Engineer: The surface this antibody Fv covers combines helices, a short strand and adjoining loops on a bacterial DUF4372 domain-containing protein.

The target is: MIMPTKHTHFSESLLGFGGYLLKMINSKRTVDSLWNEYQKDLSRKNYTAKHNFDNFLLTLVFLHSVGAIEERGGGVVKCS

The starting design is: VH: EVTLKESGPALVKPTQTLTLTCTFSGFSKLQQFMAKGWIRQPPGKALEWLANIWVFGSKSYNPSLKNRLTISKDTSKNQVVLTMTNMDPVDTATYYCARIFRRAFDVWGQGTMVTVSS VL: DIQMTQSPSSLSASVGDRVTITCLASEDIDNYLAWYQQKPGKAPKLLIYAASSLQSGVPSRFSGSGSGTDYTLTISSLQPEDFATYYCQQSYNDLFTFGGGTKVEIK

Predicted structure:
């Protein structure tokens, strides 16, 4: 059985998905609106990597931990 | 199964500070980052939103009460804490904590009744 | 602050009736609206999120509609367990607001 190791595939997936999400955060975005826009891009094939909501949250946690985003109220903004 | 439970004193004297703790269980490690809120309801009256704590710890407060409210979280204990200063009999209410998902309160605690009386 | 005006404040209805509850926002809330049901002595229960999306486990007789400032909860055929108080709530901004509630009573 080929089960990707969570650290290897997750790390690569996190970097790619994180870059995608950062491009979408062009102003303050609610977490839910960002998730909804990702779902739309997925359905329109503007982005093809499939992630569940837990992976989406983990990606945001990662971006926040490295200082790429910050939280303002119920939304996120890109750090300069 | 995801559950939330409020705990704190049932009786508080006027001018005292109320501290309420929301303990959540059945959450995955990542789901503990989901936003939480506090809502109160005076007996026989409407729901009143108090405060939210968001995914990364930013906070939002009811503007009419913001000078009296503090919300915080302790992810190591799976807890969210609300502090409300200078309690008055008009603050007598049932206090609820709830999880926020899709900008709605999708999971609620059972509520805890707080009476403010001399 | 976004004010939420709910109407009617109470109504009486019979089992099988179609019930409609209205919620008006003081400004455009772009479908960031939820509906809750609350029975006496119990915590509220989420029925509808995002104005029209049915929460998992909620009967299909409940529906939400509207846009902009005007929103409606409809119960297509009232059941005995639907006698409760209903609240709308906006989440457009970070300062959530509930409506005043609508008590649905048996006629």
């Amino acid at each position: 059985m080929i089960m990707p190791t969570k650290h290897t595939h997750f790390s690569e997936s996190l970097l790619g998905f994180g870059g995608y999400l950062l491009k979408m955060i062009n102003s303050k975005r609610t977490v839910d609106s960002l998730w909804n826009e990702y779902q739309k891009d997925l359905s329109r094939k503007n982005y093809t990597a499939k992630h569940n909501f837990d992976n989406f949250l983990l990606t945001l946690v990662f971006l926040h931990s490295v200082g790429a985003i910050e939280e303002r109220g119920g939304g996120v903004v890109k750090c300069s | 199964e995801v559950t939330l439970k409020e705990s704190g004193p049932a009786l508080v004297k006027p001018t005292q500070t109320l501290t309420l703790t929301c303990t959540f269980s059945g959450f995955s490690k990542l789901q503990q980052f989901m936003a939480k809120g506090w809502i109160r309801q005076p007996p026989g009256k409407a729901l009143e939103w108090l405060a939210n704590i968001w995914v990364f710890g930013s906070k939002s407060y009811n503007p009419s009460l913001k000078n009296r409210l503090t919300i915080s979280k302790d992810t190591s204990k799976n807890q969210v804490v609300l502090t409300m200063t200078n309690m008055d009999p008009v603050d007598t209410a049932t206090y609820y904590c709830a999880r926020i998902f899709r900008r709605a309160f999708d999971v609620w605690g059972q509520g805890t009744m707080v009476t403010v009386s001399s | 602050d976004i004010q939420m005006t709910q109407s009617p404040s109470s109504l009486s209805a019979s089992v099988g009736d179609r019930v409609t509850i209205t919620c008006l926002a003081s400004e455009d809330i772009d479908n960031y609206l939820a509906w809750y049901q609350q029975k006496p002595g119990k915590a509220p229960k989420l029925l509808i999120y995002a104005a029209s999306s049915l929460q998992s486990g909620v009967p299909s007789r409940f529906s939400g509609s509207g846009s902009g400032t005007d929103y409606t909860l409809t119960i297509s055929s009232l059941q005995p367990e639907d006698f409760a108080t209903y609240y709308c709530q906006q989440s457009y901004n970070d300062l959530f607001t509930f409506g005043g509630g609508t008590k649905v009573e048996i006629k």

How do they meet?

Analyst: The structures and binding effects here are a prediction model's plausible guesses, not measurements. Numbering is sequential along each chain. Heavy CDR-H2 hydrogen-bonds to target E71, CDR-H1 lies against a largely hydrophobic helix face, and CDR-H3 reaches target D32 and F53.

Engineer: The first variant has heavy W to Y at position 54, V to Y at 55 and A to R at 104. W54 touches target E71, G73 and G74, V55's backbone bonds to E71, and A104 has no steady contact. What happens?

Analyst: It is a better predicted binder and becomes the working design. Heavy Y54 keeps only target G74, while heavy Y55 adds packing on target V31 and L57. Covering that hydrophobic patch may help, though no replacement is isolated.

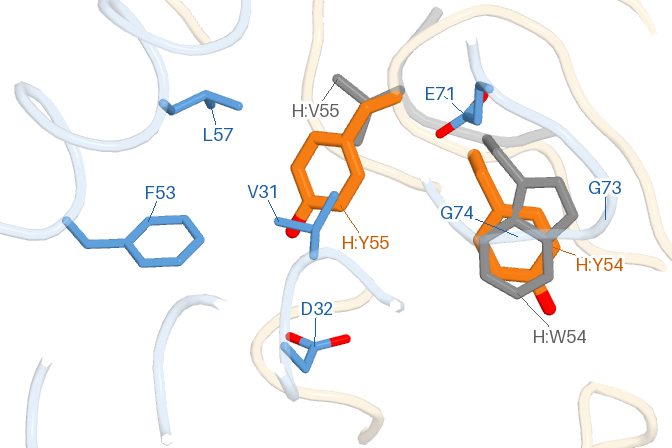
Heavy W to Y at 54 and V to Y at 55, with old side chains gray, new ones orange, and target residues including V31, L57 and E71 blue. In every panel, a dashed line is a polar contact in that particular model; the discussion ignores those that don't recur across predictions.

Engineer: What about heavy L to Y at position 30 and Y to R at 54, with light Y to H at 32? Heavy L30 touches target D54, L57 and L58, heavy Y54 touches target G74, and light Y32 has no steady partner.

Analyst: That is expected to reduce affinity. Heavy R54 gains a bond to target G73's backbone, but heavy Y30 retains only target L58, so perhaps its ring fits the helix less closely.

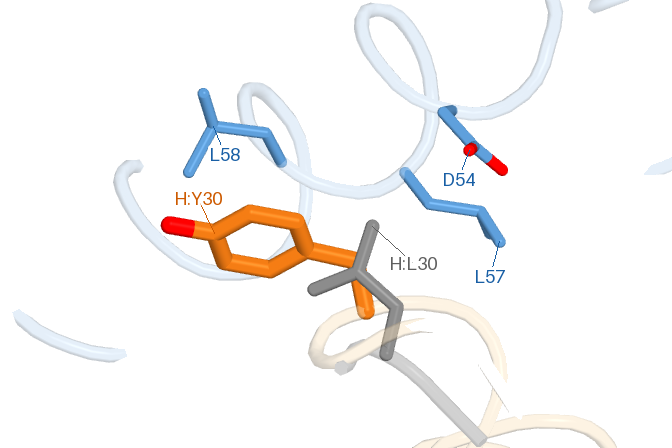
Heavy L to Y at 30, with target D54, L57 and L58.

Engineer: And heavy F to R at position 56? Its ring rests against target L60, V61, H64, E71 and V76.

Analyst: A far poorer predicted binder, with no reliable placement on the target. This mostly hydrophobic pocket probably accommodates a charge badly.

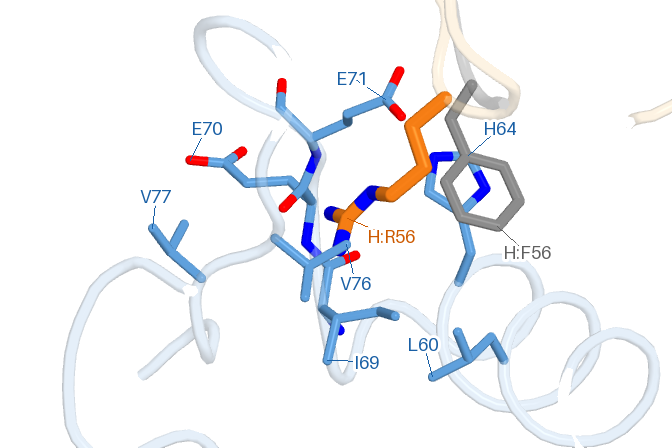
Heavy F to R at 56, overlaid on the earlier pose, with target L60, H64 and E71.

Engineer: Suppose heavy F to H at position 33 accompanies Y to W at 54 and Y to V at 55. On the target, F33 touches V61, Y54 touches G74, and Y55 covers V31 and L57.

Analyst: Affinity is expected to fall sharply. The complex is too uncertain to read contacts from, and this variant alone cannot assign blame.

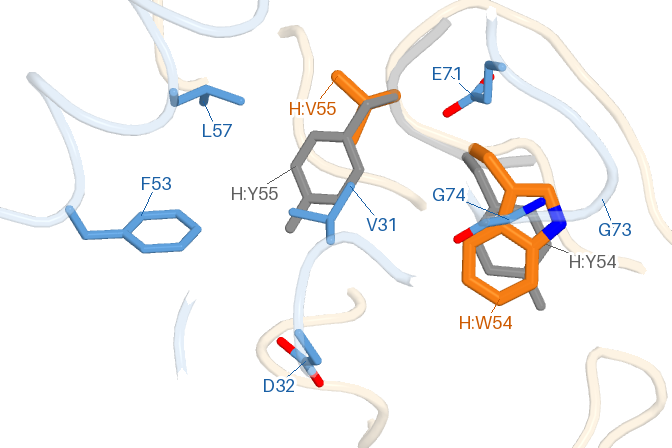
Heavy Y to W at 54 and Y to V at 55, with target V31, L57 and G74.

Engineer: What about heavy F to H at position 33 alone, against target V61?

Analyst: It is expected to enhance affinity and is kept. Histidine still touches V61, so the contacts don't explain the gain. The previous loss probably involves the reversions at heavy 54 and 55.

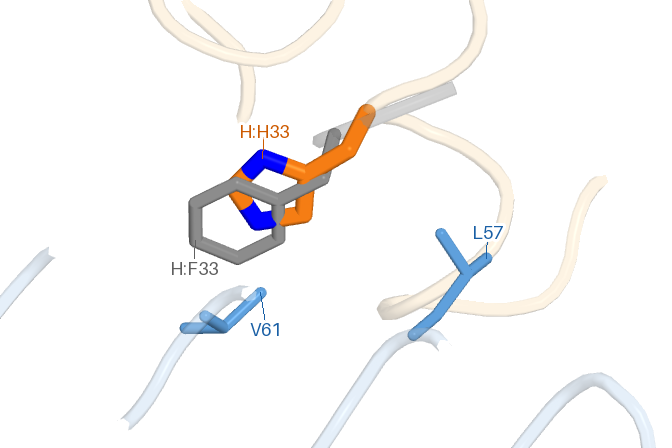
Heavy F to H at 33, with target L57 and V61.

Engineer: Consider heavy L to R at position 30, F to Y at 56 and S to F at 58. L30 lies on the helix, F56 occupies its pocket, and S58 hydrogen-bonds to target E71 and G73.

Analyst: This is a much poorer predicted binder, without a dependable pose. Charge on the helix, a hydroxyl in the pocket or bulk replacing serine could each contribute.

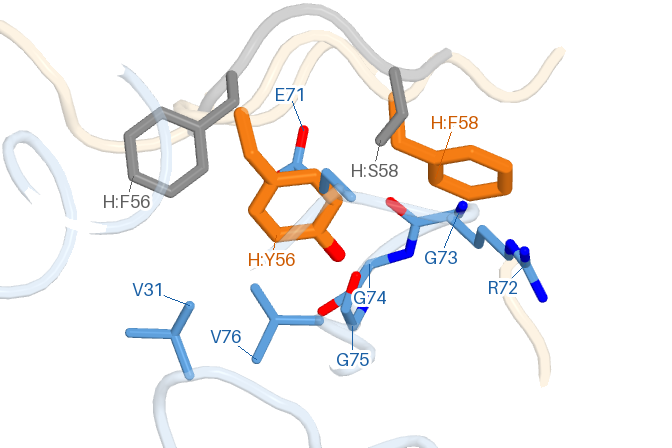
Heavy F to Y at 56 and S to F at 58, overlaid on the earlier pose, with target E71, R72 and G73.

Engineer: How about heavy S to N at position 28, F to L at 56 and S to F at 58? S28 lacks a steady contact, while the other two hold the pocket and target E71.

Analyst: They are expected to reduce affinity greatly, and the binding geometry is unresolved. Both this variant and the previous one disturb heavy F56 and S58, suggesting that segment is sensitive.

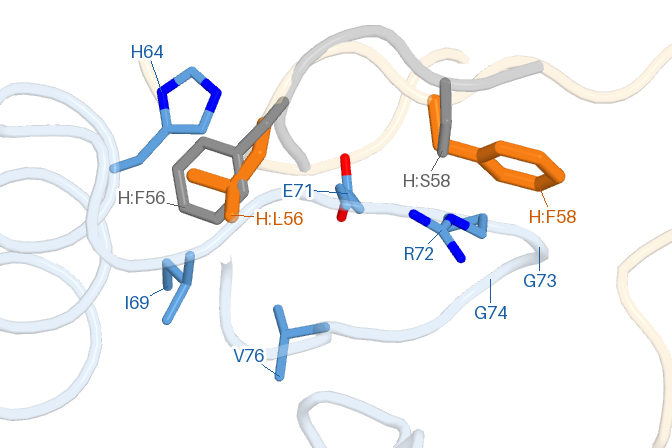
Heavy F to L at 56 and S to F at 58, with target H64, E71 and G73.

Engineer: And light L to I at position 95, which has no steady target contact?

Analyst: Predicted affinity is about unchanged, so leucine stays. The similar isoleucine finds no partner either.

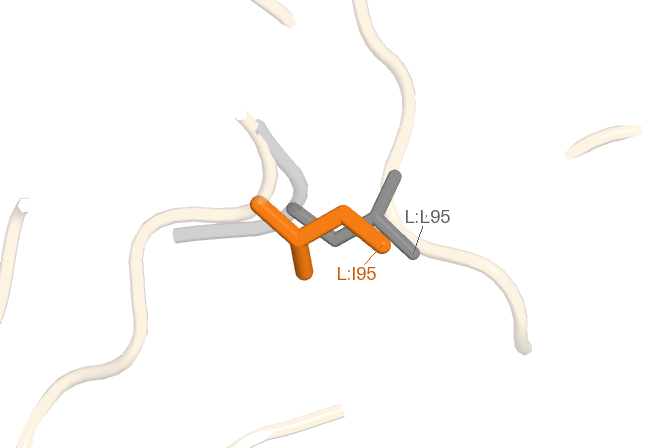
Light L to I at 95, with no target residue near enough to draw.

Engineer: What does heavy R to S at position 103 do? The arginine leans on target T30.

Analyst: It gives a better predicted binder, now the working design. Serine only grazes target D32, and heavy R102 loses its salt bridge there. However, heavy S28 and Y55 gain hydrogen bonds to target D54 and D32 respectively, and heavy M34 meets target F53. A smaller residue may let neighbouring loops settle.

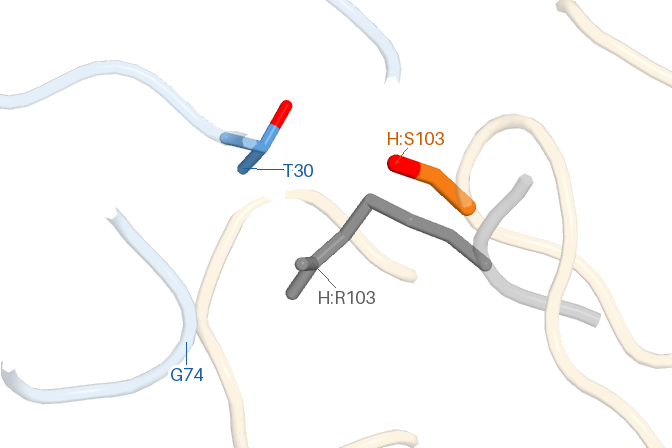
Heavy R to S at 103, with target T30 and G74.

Engineer: And heavy K to L at position 29, which makes no lasting contact?

Analyst: That is expected to reduce affinity. Leucine makes none either. Heavy S103 gains a bond to target D32, but those new heavy S28 and Y55 bonds disappear, suggesting an indirect effect on loop shape.

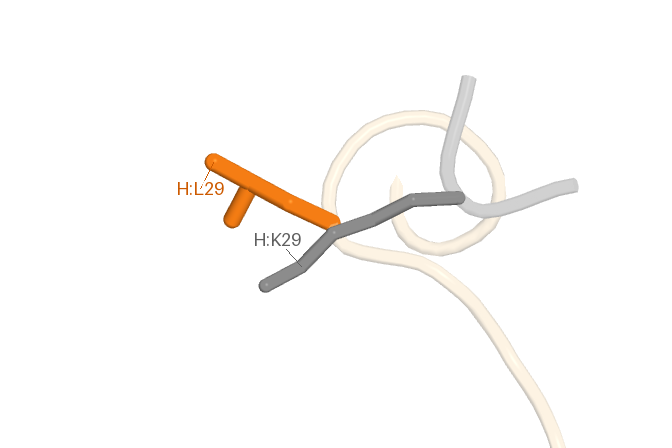
Heavy K to L at 29, with no target residue near enough to draw.

Engineer: What about heavy F to L at position 56 alone, in the pocket by target L60, V61 and H64?

Analyst: It is a far poorer predicted binder. Leucine keeps most contacts but misses target V76, and heavy Y55 and R102 lose bonds to target D32. Hydrophobicity alone seems insufficient, so the ring's size and shape probably matter.

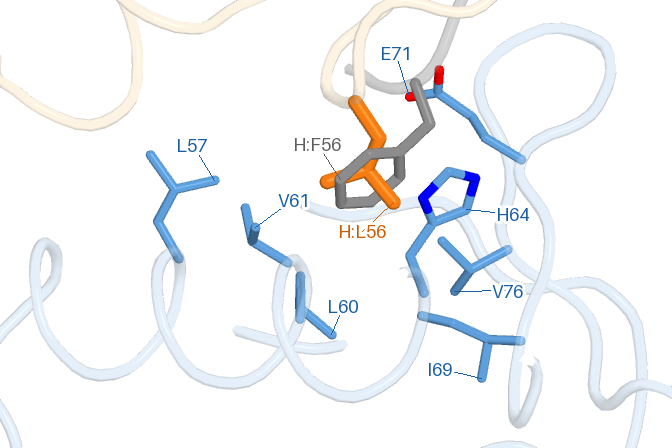
Heavy F to L at 56, with target L60, V61, H64 and V76.

Engineer: Take heavy Y to F at position 55, F to Y at 101 and R to W at 102. All three contact target D32, while Y55 also covers target V31 and L57, and F101 target F53.

Analyst: Together they are expected to reduce affinity substantially. Heavy F55 loses target V31 and D32, and heavy Y101 loses target F53, although heavy W102 packs against target D32 and N36. Either loss could matter.

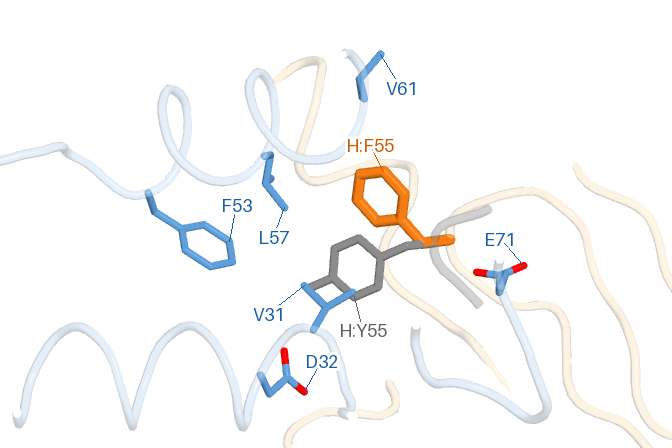
Heavy Y to F at 55, with target V31, D32 and L57.

Engineer: And just heavy Y to L at position 55, from those same contacts?

Analyst: A much poorer predicted binder results. Leucine touches target L57 and L60 and keeps the backbone bond to E71, but loses V31 and D32. Tyrosine's reach probably matters.

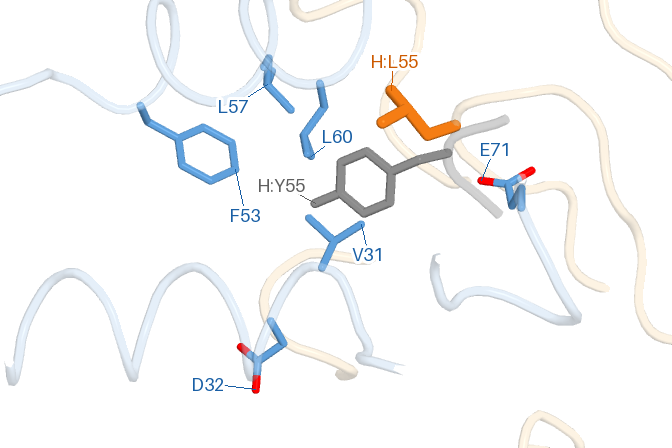
Heavy Y to L at 55, with target V31, D32, L57 and L60.

Engineer: What of heavy M to L at position 34, I to H at 100 and F to N at 105? M34 rests on target F53, I100 grazes target D32, and F105 has no steady contact.

Analyst: These are expected to enhance affinity and are carried forward. The new residues make little contact, but heavy Y54, heavy R102 and light Y32 gain packing on target G73, F53 and S33 respectively, so the benefit may be indirect. Heavy Y55's bond to target D32 goes, suggesting it is dispensable.

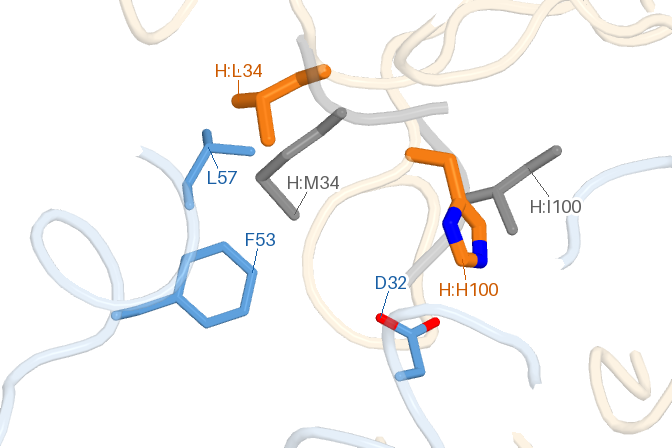
Heavy M to L at 34 and I to H at 100, with target D32, F53 and L57.

Engineer: And heavy L to N at position 30 and Y to F at 54, with light Y to R at 32? On the target, L30 covers D54, L57 and L58, Y54 covers G73 and G74, and Y32 contacts D32, S33 and N36.

Analyst: That is a far poorer predicted binder. Heavy N30 bonds to target D54's backbone but loses L58, heavy F54 loses target G73, and light R32 loses hydrogen bonds to target S33 and N36. The losses may add up.

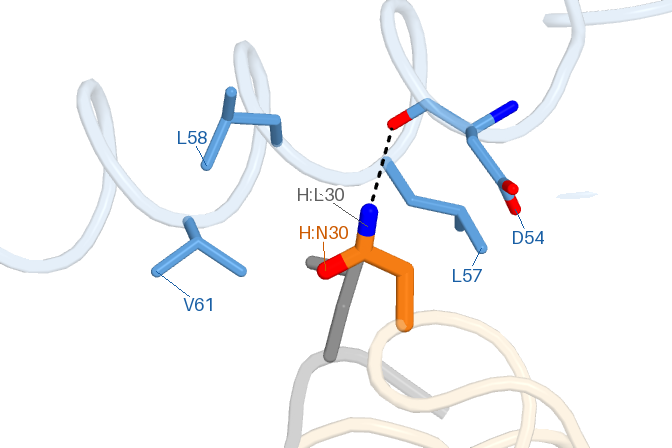
Heavy L to N at 30, with target D54, L57 and L58.

Engineer: Which design comes out best?

Analyst: The working design, a far better predicted binder than the start, with a confidently modelled interface. It carries heavy H33, L34, Y54, Y55, H100, S103, R104 and N105.

Its sequence is: VH: EVTLKESGPALVKPTQTLTLTCTFSGFSKLQQHLAKGWIRQPPGKALEWLANIYYFGSKSYNPSLKNRLTISKDTSKNQVVLTMTNMDPVDTATYYCARHFRSRNDVWGQGTMVTVSS VL: DIQMTQSPSSLSASVGDRVTITCLASEDIDNYLAWYQQKPGKAPKLLIYAASSLQSGVPSRFSGSGSGTDYTLTISSLQPEDFATYYCQQSYNDLFTFGGGTKVEIK

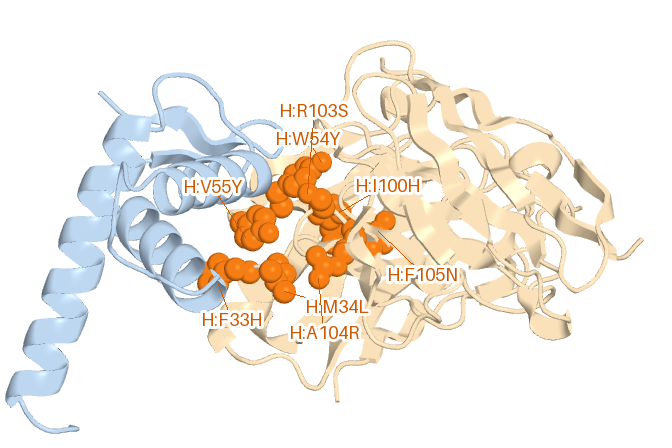
The final complex, target pale blue and binder pale orange, with side chains that differ from the start as orange spheres.

Engineer: What does this target want from a binder?

Analyst: The predictions most clearly favor phenylalanine at heavy 56 against target L60, V61 and H64, and tyrosine at heavy 55 across target V31 and L57, with that loop's backbone bonded to target E71. They also prefer histidine at heavy 33, small serine at heavy 103 and lysine over leucine at heavy 29. Evidence from combined replacements, which is less direct, supports aliphatic heavy L30 on the helix, small polar heavy S58 by target E71, aromatic heavy F101 on target F53, and light Y32 bonding to target S33 and N36. Above all, they disfavor charge at heavy 56 and trading the ring at heavy 55 or 56 for leucine.